# Designing a minibinder against an Enterobacterales transcriptional regulator

The site on this Enterobacterales transcriptional regulator posed a problem of mixed chemistry. Its largely helical surface combined leucine, valine, isoleucine and small alanines with charged and amide side chains. A binder had to cover the hydrophobic parts without stranding polar groups away from water or a hydrogen-bonding partner.

Target sequence: MTELNLLQTQADKAAALLKTLSHTQRLMILCVLIDKPGTEAGELTRISGLSASATSQHLARMKSEGLIEGIREARFIRYHIKNEAIFAVVQTLKNIYCPGE

Starting design, a 94-residue minibinder of three helices: SNEEEDEEEVKKLYKEAKRIIREMEKIAREFKKKGDEESFKKAVGEILKLLAIAVFIDQDKDLSDKEKISALKLLIKEANKLKKTLEKELKKLS

This is the structural model for those sequences.
């Protein structure tokens, strides 16, 4: 595989990832998960301001796409960012829009 | 030369790609400070594309270290070209 073909393959993955993230509600959920890994769906719903059904739908889709994982803890499922590229992209957005001190 | 040298080279190039991206983040923030929202949004989009590509190359389990080195070198060339373009655009605002 040529280096151009390798780069194009990774660029296609990047474009697909960024398209998946072009959804305000998903970005809000992911921002919470960066600050508080292991947040459960009820708290994500409350912090994001989304409906419970919208939150559940976004979580299910992101989980099926391999972006996050859910770990059962007693009666709750706690979510974590699984995809390293998602973590890097969302953290960079936070750095650009909300620079730390 | 040996597999350990290639692994270290991958790490070195990945760190370099991230360094260039961080420099471009600073340039993007300058566009925002100067009120050029169009250039700001465009720069952010390109920065995120390059970042995601760098991470995907680094994490790809099917790529050999030599393949990662080749892809990262090309990515660094593209990142440096973008950085120069952003610097020229920012200069036009001063």

Nothing was tested at the bench, and all structures and binding outcomes were computed. A script chose the substitutions, and each variant was built from and compared with the incumbent, the best design up to that point.

Variant 1. The model estimated that E25D, L48D and F56Y together greatly diminished binding. It found no reliable docking arrangement, so the new contacts were unknown. Binder Glu25 in helix 1 had rested on target Thr92 and Ile96, and Phe56 in helix 2 had covered the area around target Ala14. Binder Leu48, also in helix 2, had sat against target Leu18, Val89, Thr92 and Leu93. Burying a carboxylate among those mostly nonpolar residues was the likeliest cause, although it was not tested alone.

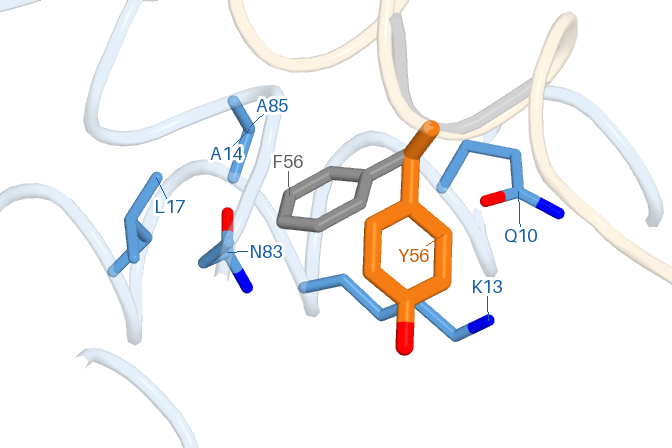
F56Y, with the variant overlaid on the earlier design's pose, near target Lys13, Ala14, Leu17 and Ala85; close-ups show the old side chain in gray, the new one in orange and target residues in blue. In every panel, a dashed line is a polar contact in that particular model; the text counts only contacts that most of the models share.

Variant 2. The K32R variant was predicted to bind about as well as the incumbent and was not kept. In binder helix 1, Lys32 had only grazed target Tyr97, whereas arginine lay against it. A flat guanidinium group can suit an aromatic ring, but the closer contact brought no evident benefit.

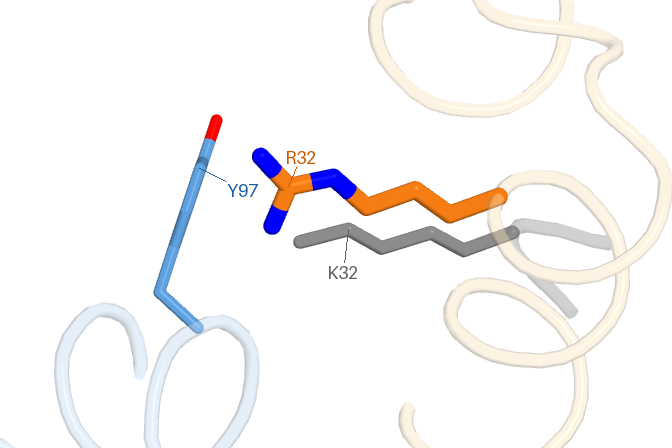
K32R beside target Tyr97.

Variant 3. I57T counted as neutral for predicted binding, and the incumbent stayed. Ile57 in binder helix 2 had leaned on target Gln10, which the smaller threonine hardly reached. That packing therefore seemed to contribute little.

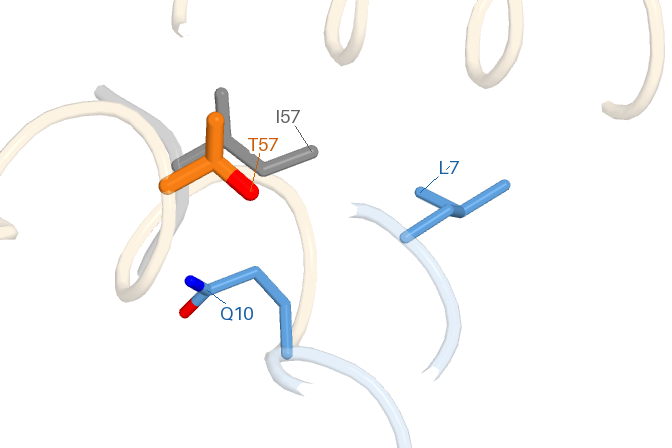
I57T near target Leu7 and Gln10.

Variant 4. With F40V, the design was a stronger binder in the model and became the incumbent. Phe40 in binder helix 2 had contacted target Ile96 and Tyr97, while valine kept only Tyr97. Binder helix 1 gained, however: Ala28 met Ile96, Lys32 settled on Tyr97, and Glu25 formed a hydrogen bond to target Asn95. Removing the bulky ring plausibly let that helix sit closer to the target.

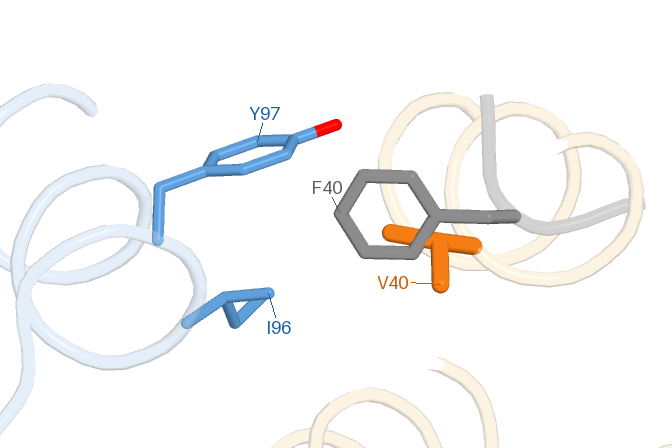
F40V beside target Ile96 and Tyr97.

Variant 5. The model estimated that L51Q, V55L and Q59R, all in binder helix 2, diminished binding, so they were dropped. Leu51 had covered target Ala88, Val89 and Thr92; glutamine kept Ala88 and hydrogen-bonded to Thr92 but left Val89. Leu55 met target Glu84 and Ala85 as valine had, and Arg59 replaced a hydrogen bond to Glu84 with a salt bridge. The new charge pair was not enough, but no single substitution could be blamed.

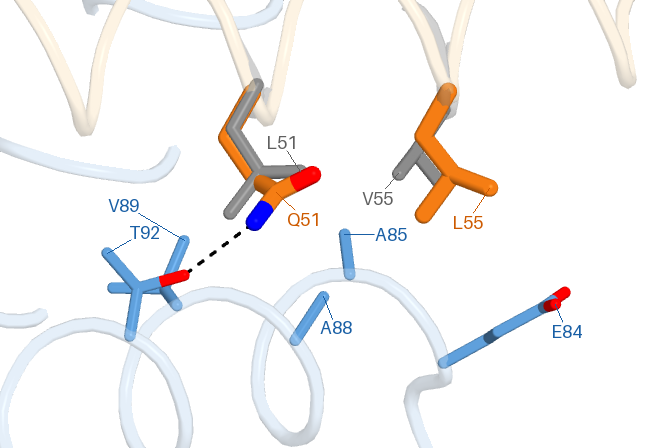
L51Q and V55L against target Glu84, Ala85, Ala88, Val89 and Thr92.

Variant 6. The variant with V10A, F56Y and A71L was expected to bind more tightly than the incumbent, and replaced it. Binder position 10, in helix 1, had no lasting target contact either way. Tyr56 retained phenylalanine's contacts with target Lys13, Ala14, Leu17 and Ala85, which suggested that tyrosine had not been the main problem in variant 1. In binder helix 3, Ala71 had scarcely reached the target, whereas leucine packed against its Glu3, Leu6 and Leu7. Binder Ser70 gained a hydrogen bond to Glu3, while Leu74 and Leu75 let go of Leu7. Better hydrophobic filling at position 71 was a reasonable explanation, though not an isolated one.

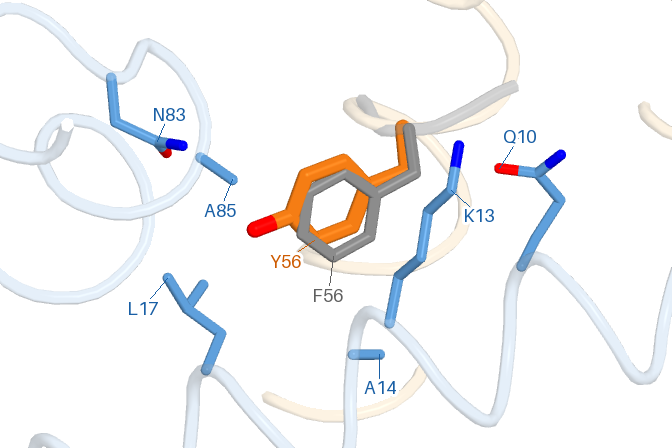
F56Y among target Lys13, Ala14, Leu17, Asn83 and Ala85.

Variant 7. K12R, K32R and T85E amounted to a neutral change in predicted binding and were not retained. Binder positions 12 (helix 1) and 85 (helix 3) made no persistent target contact before or after. Arg32 stayed against target Tyr97 and added a hydrogen bond to its backbone, again without clear benefit. Binder Arg29 also regained a hydrogen bond to the backbone of target Asn95, which variant 6 had lost.

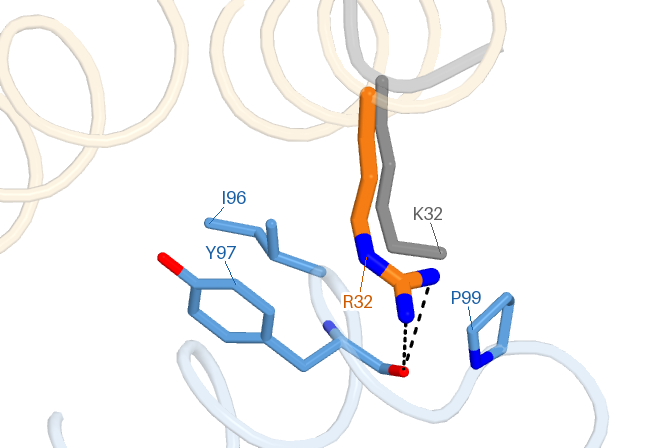
K32R near target Ile96, Tyr97 and Pro99.

Variant 8. With I57H, the design was a far weaker binder in the model and was discarded. Histidine only brushed target Gln10, where isoleucine had packed. Threonine had loosened the same contact harmlessly in an earlier design, so the contacts did not explain the drop. The broader, rigid ring may have fitted poorly at this point on helix 2.

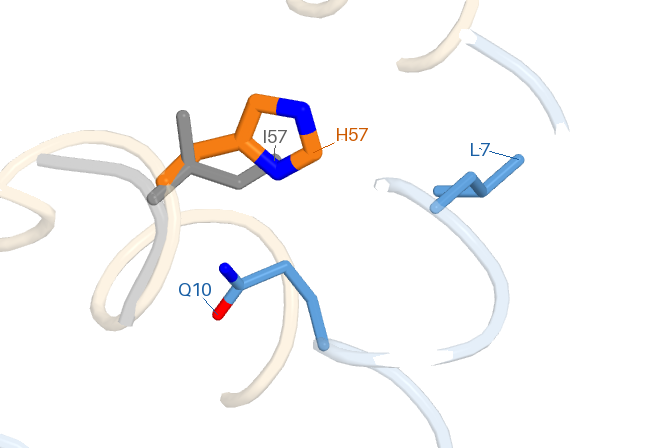
I57H near target Leu7 and Gln10.

Variant 9. The model estimated that E25P, A28E and K32Q, all in binder helix 1, sharply diminished binding, and the incumbent stood. Pro25 still touched target Ile96 but gave up glutamate's hydrogen bonds to Thr92 and Asn95. Glu28 lost alanine's close fit against Ile96, and Gln32 only skimmed Ile96 and Tyr97. Proline tends to disrupt helices, and a carboxylate is a poor partner for isoleucine, so several causes were plausible.

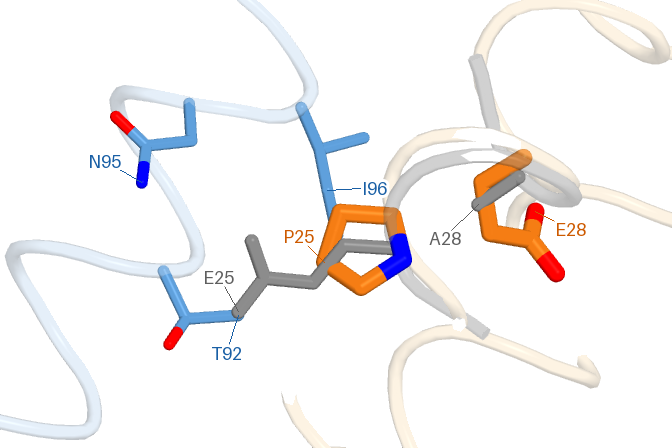
E25P and A28E near target Thr92, Asn95 and Ile96.

Variant 10. The variant with E25D, A28G and K32L was predicted to bind less tightly than the incumbent and was set aside. The shorter Asp25 kept the hydrogen bond to target Asn95 but no longer reached Thr92 or Ile96. Gly28 lacked the methyl group that had rested on Ile96. Leu32 preserved contact with target Tyr97, although binder Val40 lost it. Thinner packing and glycine's low helix propensity may both have contributed.

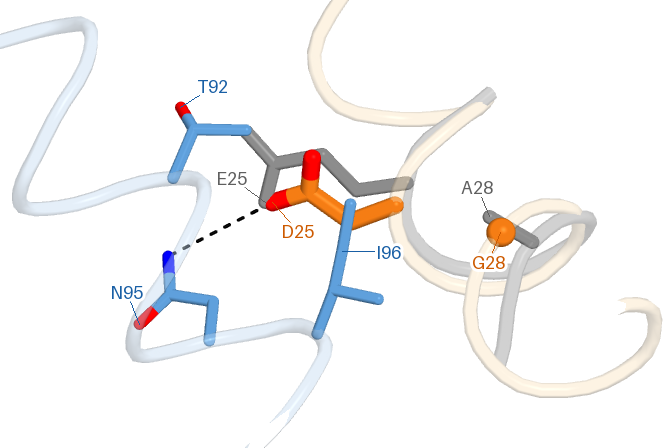
E25D and A28G near target Thr92, Asn95 and Ile96.

Variant 11. D60H was a downgrade to predicted binding and was not kept. From the loop after binder helix 2, Asp60 had made a hydrogen bond to target Gln10 and a salt bridge with Lys13. Histidine made neither, and binder Glu67 also came away from target Leu6. A compact carboxylate apparently suited these polar neighbours better than a mostly neutral ring.

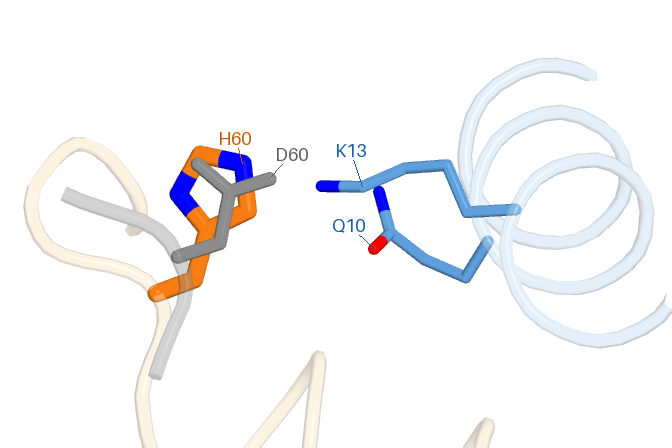
D60H near target Gln10 and Lys13.

Variant 12. With I57L, the design was a weaker binder in the model, so isoleucine remained. Leucine packed against target Gln10 just as isoleucine had, and the contacts offered no explanation. Across the variants at binder position 57, β-branched isoleucine and threonine fared better than leucine and histidine, hinting that shape mattered more than hydrophobicity.

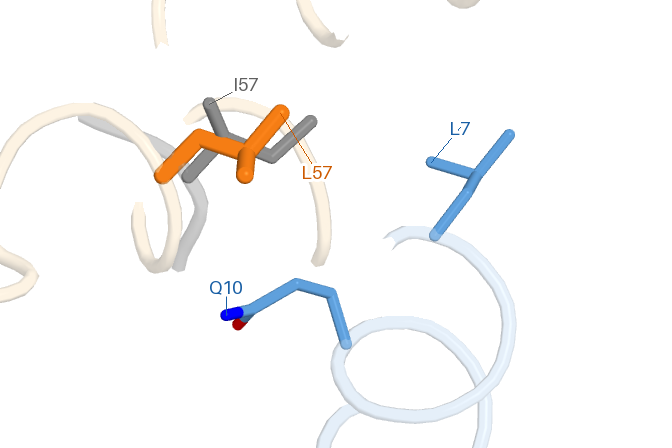
I57L near target Leu7 and Gln10.

Variant 13. The model estimated that R29S, L51E and L71F diminished binding, and none was carried forward. Binder Ser29 lost arginine's packing on target Ile96 and Pro99. Glu51 traded contact with target Val89 for a hydrogen bond to Thr92, placing a charge on a largely nonpolar patch. Phe71 kept target Leu7 but lost Glu3 and Leu6, and binder Leu63 and Glu67 also left Leu6. Target Glu3 gained a salt bridge with binder Lys77 but lay near the like-charged Glu78. The losses were too widespread to assign to one substitution.

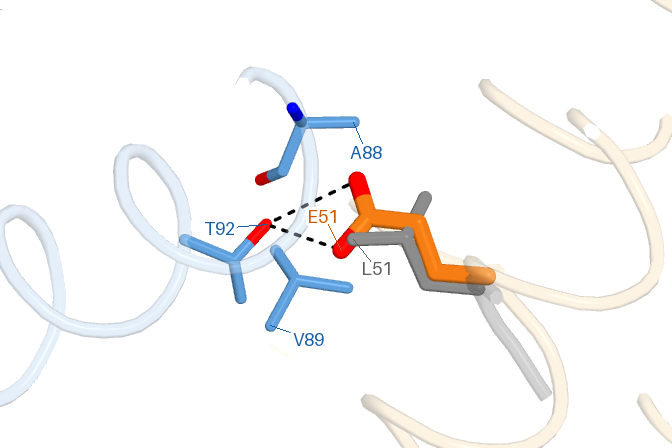
L51E against target Ala88, Val89 and Thr92.

Variant 14. The variant with E25L, L63K and L71N was expected to bind far less tightly than the incumbent and was discarded. Binder Leu25 still covered target Thr92 and Ile96, but its side chain could not hydrogen-bond, and Ala28, Arg29 and Lys32 lost their packing on target Ile96 or Tyr97. Lys63, in the binder loop, still lay on target Leu6. Asn71 made only glancing contact with target Glu3 and Leu6. Weakening both ends of the interface at once probably accounted for the size of the drop.

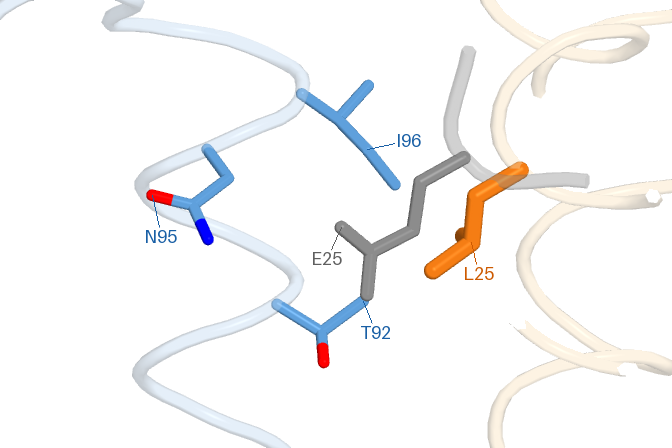
E25L near target Thr92, Asn95 and Ile96.

Variant 15. L51T, E67Q and S70A were an upgrade to predicted binding and gave a new incumbent. Binder Thr51 kept target Ala88, released Val89 and hydrogen-bonded to Thr92. Glutamine and glutamate had done the same in weaker variants, so that bond alone was no explanation, though threonine's compact, neutral side chain may have fitted better. In binder helix 3, Gln67 stayed on target Leu6 while shedding a negative charge, possibly helpful near target Glu3. Ala70 still touched Glu3 without serine's hydrogen bond. Binder Leu74 returned to target Leu7, and Asp60 lost its salt bridge with Lys13. Arg29 regained its bond to target Asn95, but it had also done so in several weaker variants. The credit belonged to the combination.

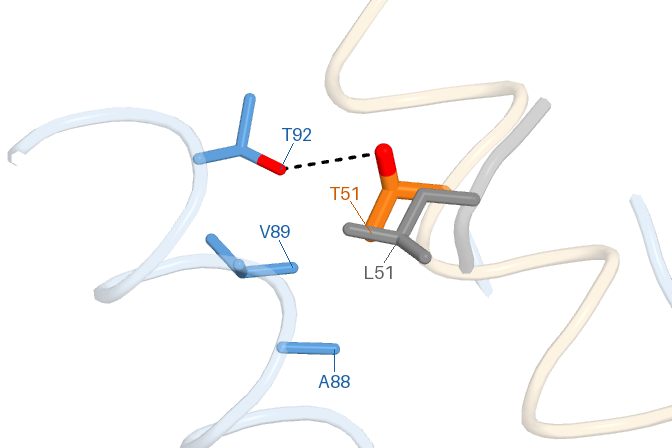
L51T against target Ala88, Val89 and Thr92.

Variant 16. With K88E, the design was about equally effective in the model, and the incumbent stayed. Neither side chain at this position in binder helix 3 held a target contact, which was consistent with the tolerated charge reversal. Binder Lys49 lost its packing on target Leu18 without apparent cost.

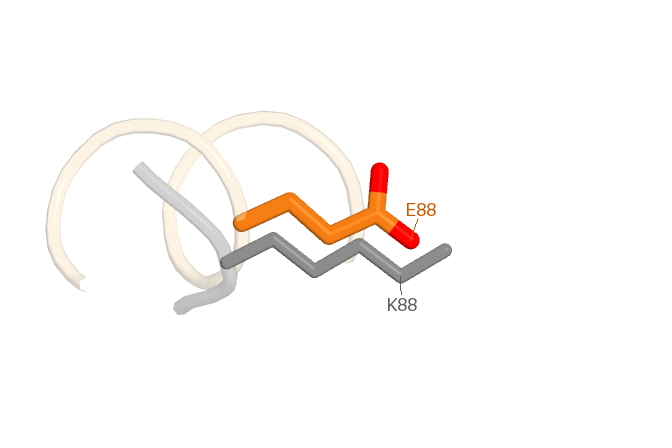
K88E, with no target residue close enough to be drawn.

Variant 15 was the best design overall, carrying V10A, F40V, L51T, F56Y, E67Q, S70A and A71L. It was predicted to bind far better than the starting design, with a confidently modelled interface.

Final sequence: SNEEEDEEEAKKLYKEAKRIIREMEKIAREFKKKGDEESVKKAVGEILKLTAIAVYIDQDKDLSDKQKIALLKLLIKEANKLKKTLEKELKKLS

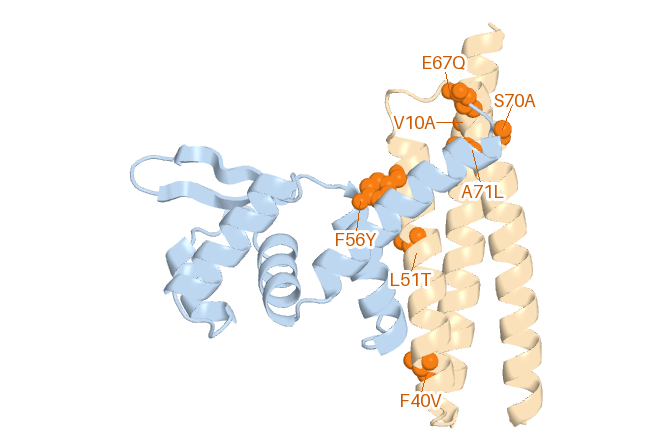
The whole final complex, with the target in pale blue, the binder in pale orange and side chains that differ from the start as orange spheres.

At the centre of this site, the predictions favored hydrophobic packing from binder helix 2. Leu48 covered target Leu18, Val89, Thr92 and Leu93, with Ala52 and an aromatic residue at position 56 over target Ala14. In the final model, Tyr56 also hydrogen-bonded to target Asn83, and Thr51 to Thr92.

Around target Asn95, Ile96 and Tyr97, they favored valine over phenylalanine at binder position 40. The best designs also kept alanine at 28, arginine at 29 and a glutamate at 25 that reached both Thr92 and Asn95, while lysine and arginine served equally at 32. Toward the target's N-terminus, the favored binder residues were leucine at 71 against target Leu6 and Leu7, a β-branched residue at 57, and aspartate at 60. Asp60's hydrogen bond to target Gln10 persisted in the final design even without the salt bridge.

The clearest substitutions to avoid, each tested alone, were histidine or leucine at 57 and histidine at 60. Less certainly, the predictions argued against acidic residues at 28, 48 or 51, proline or glycine in the contact face of helix 1, and asparagine or phenylalanine at 71. Overall, they favored a close fit with well-placed polar partners, and an added hydrogen bond or salt bridge did not by itself signal a better design.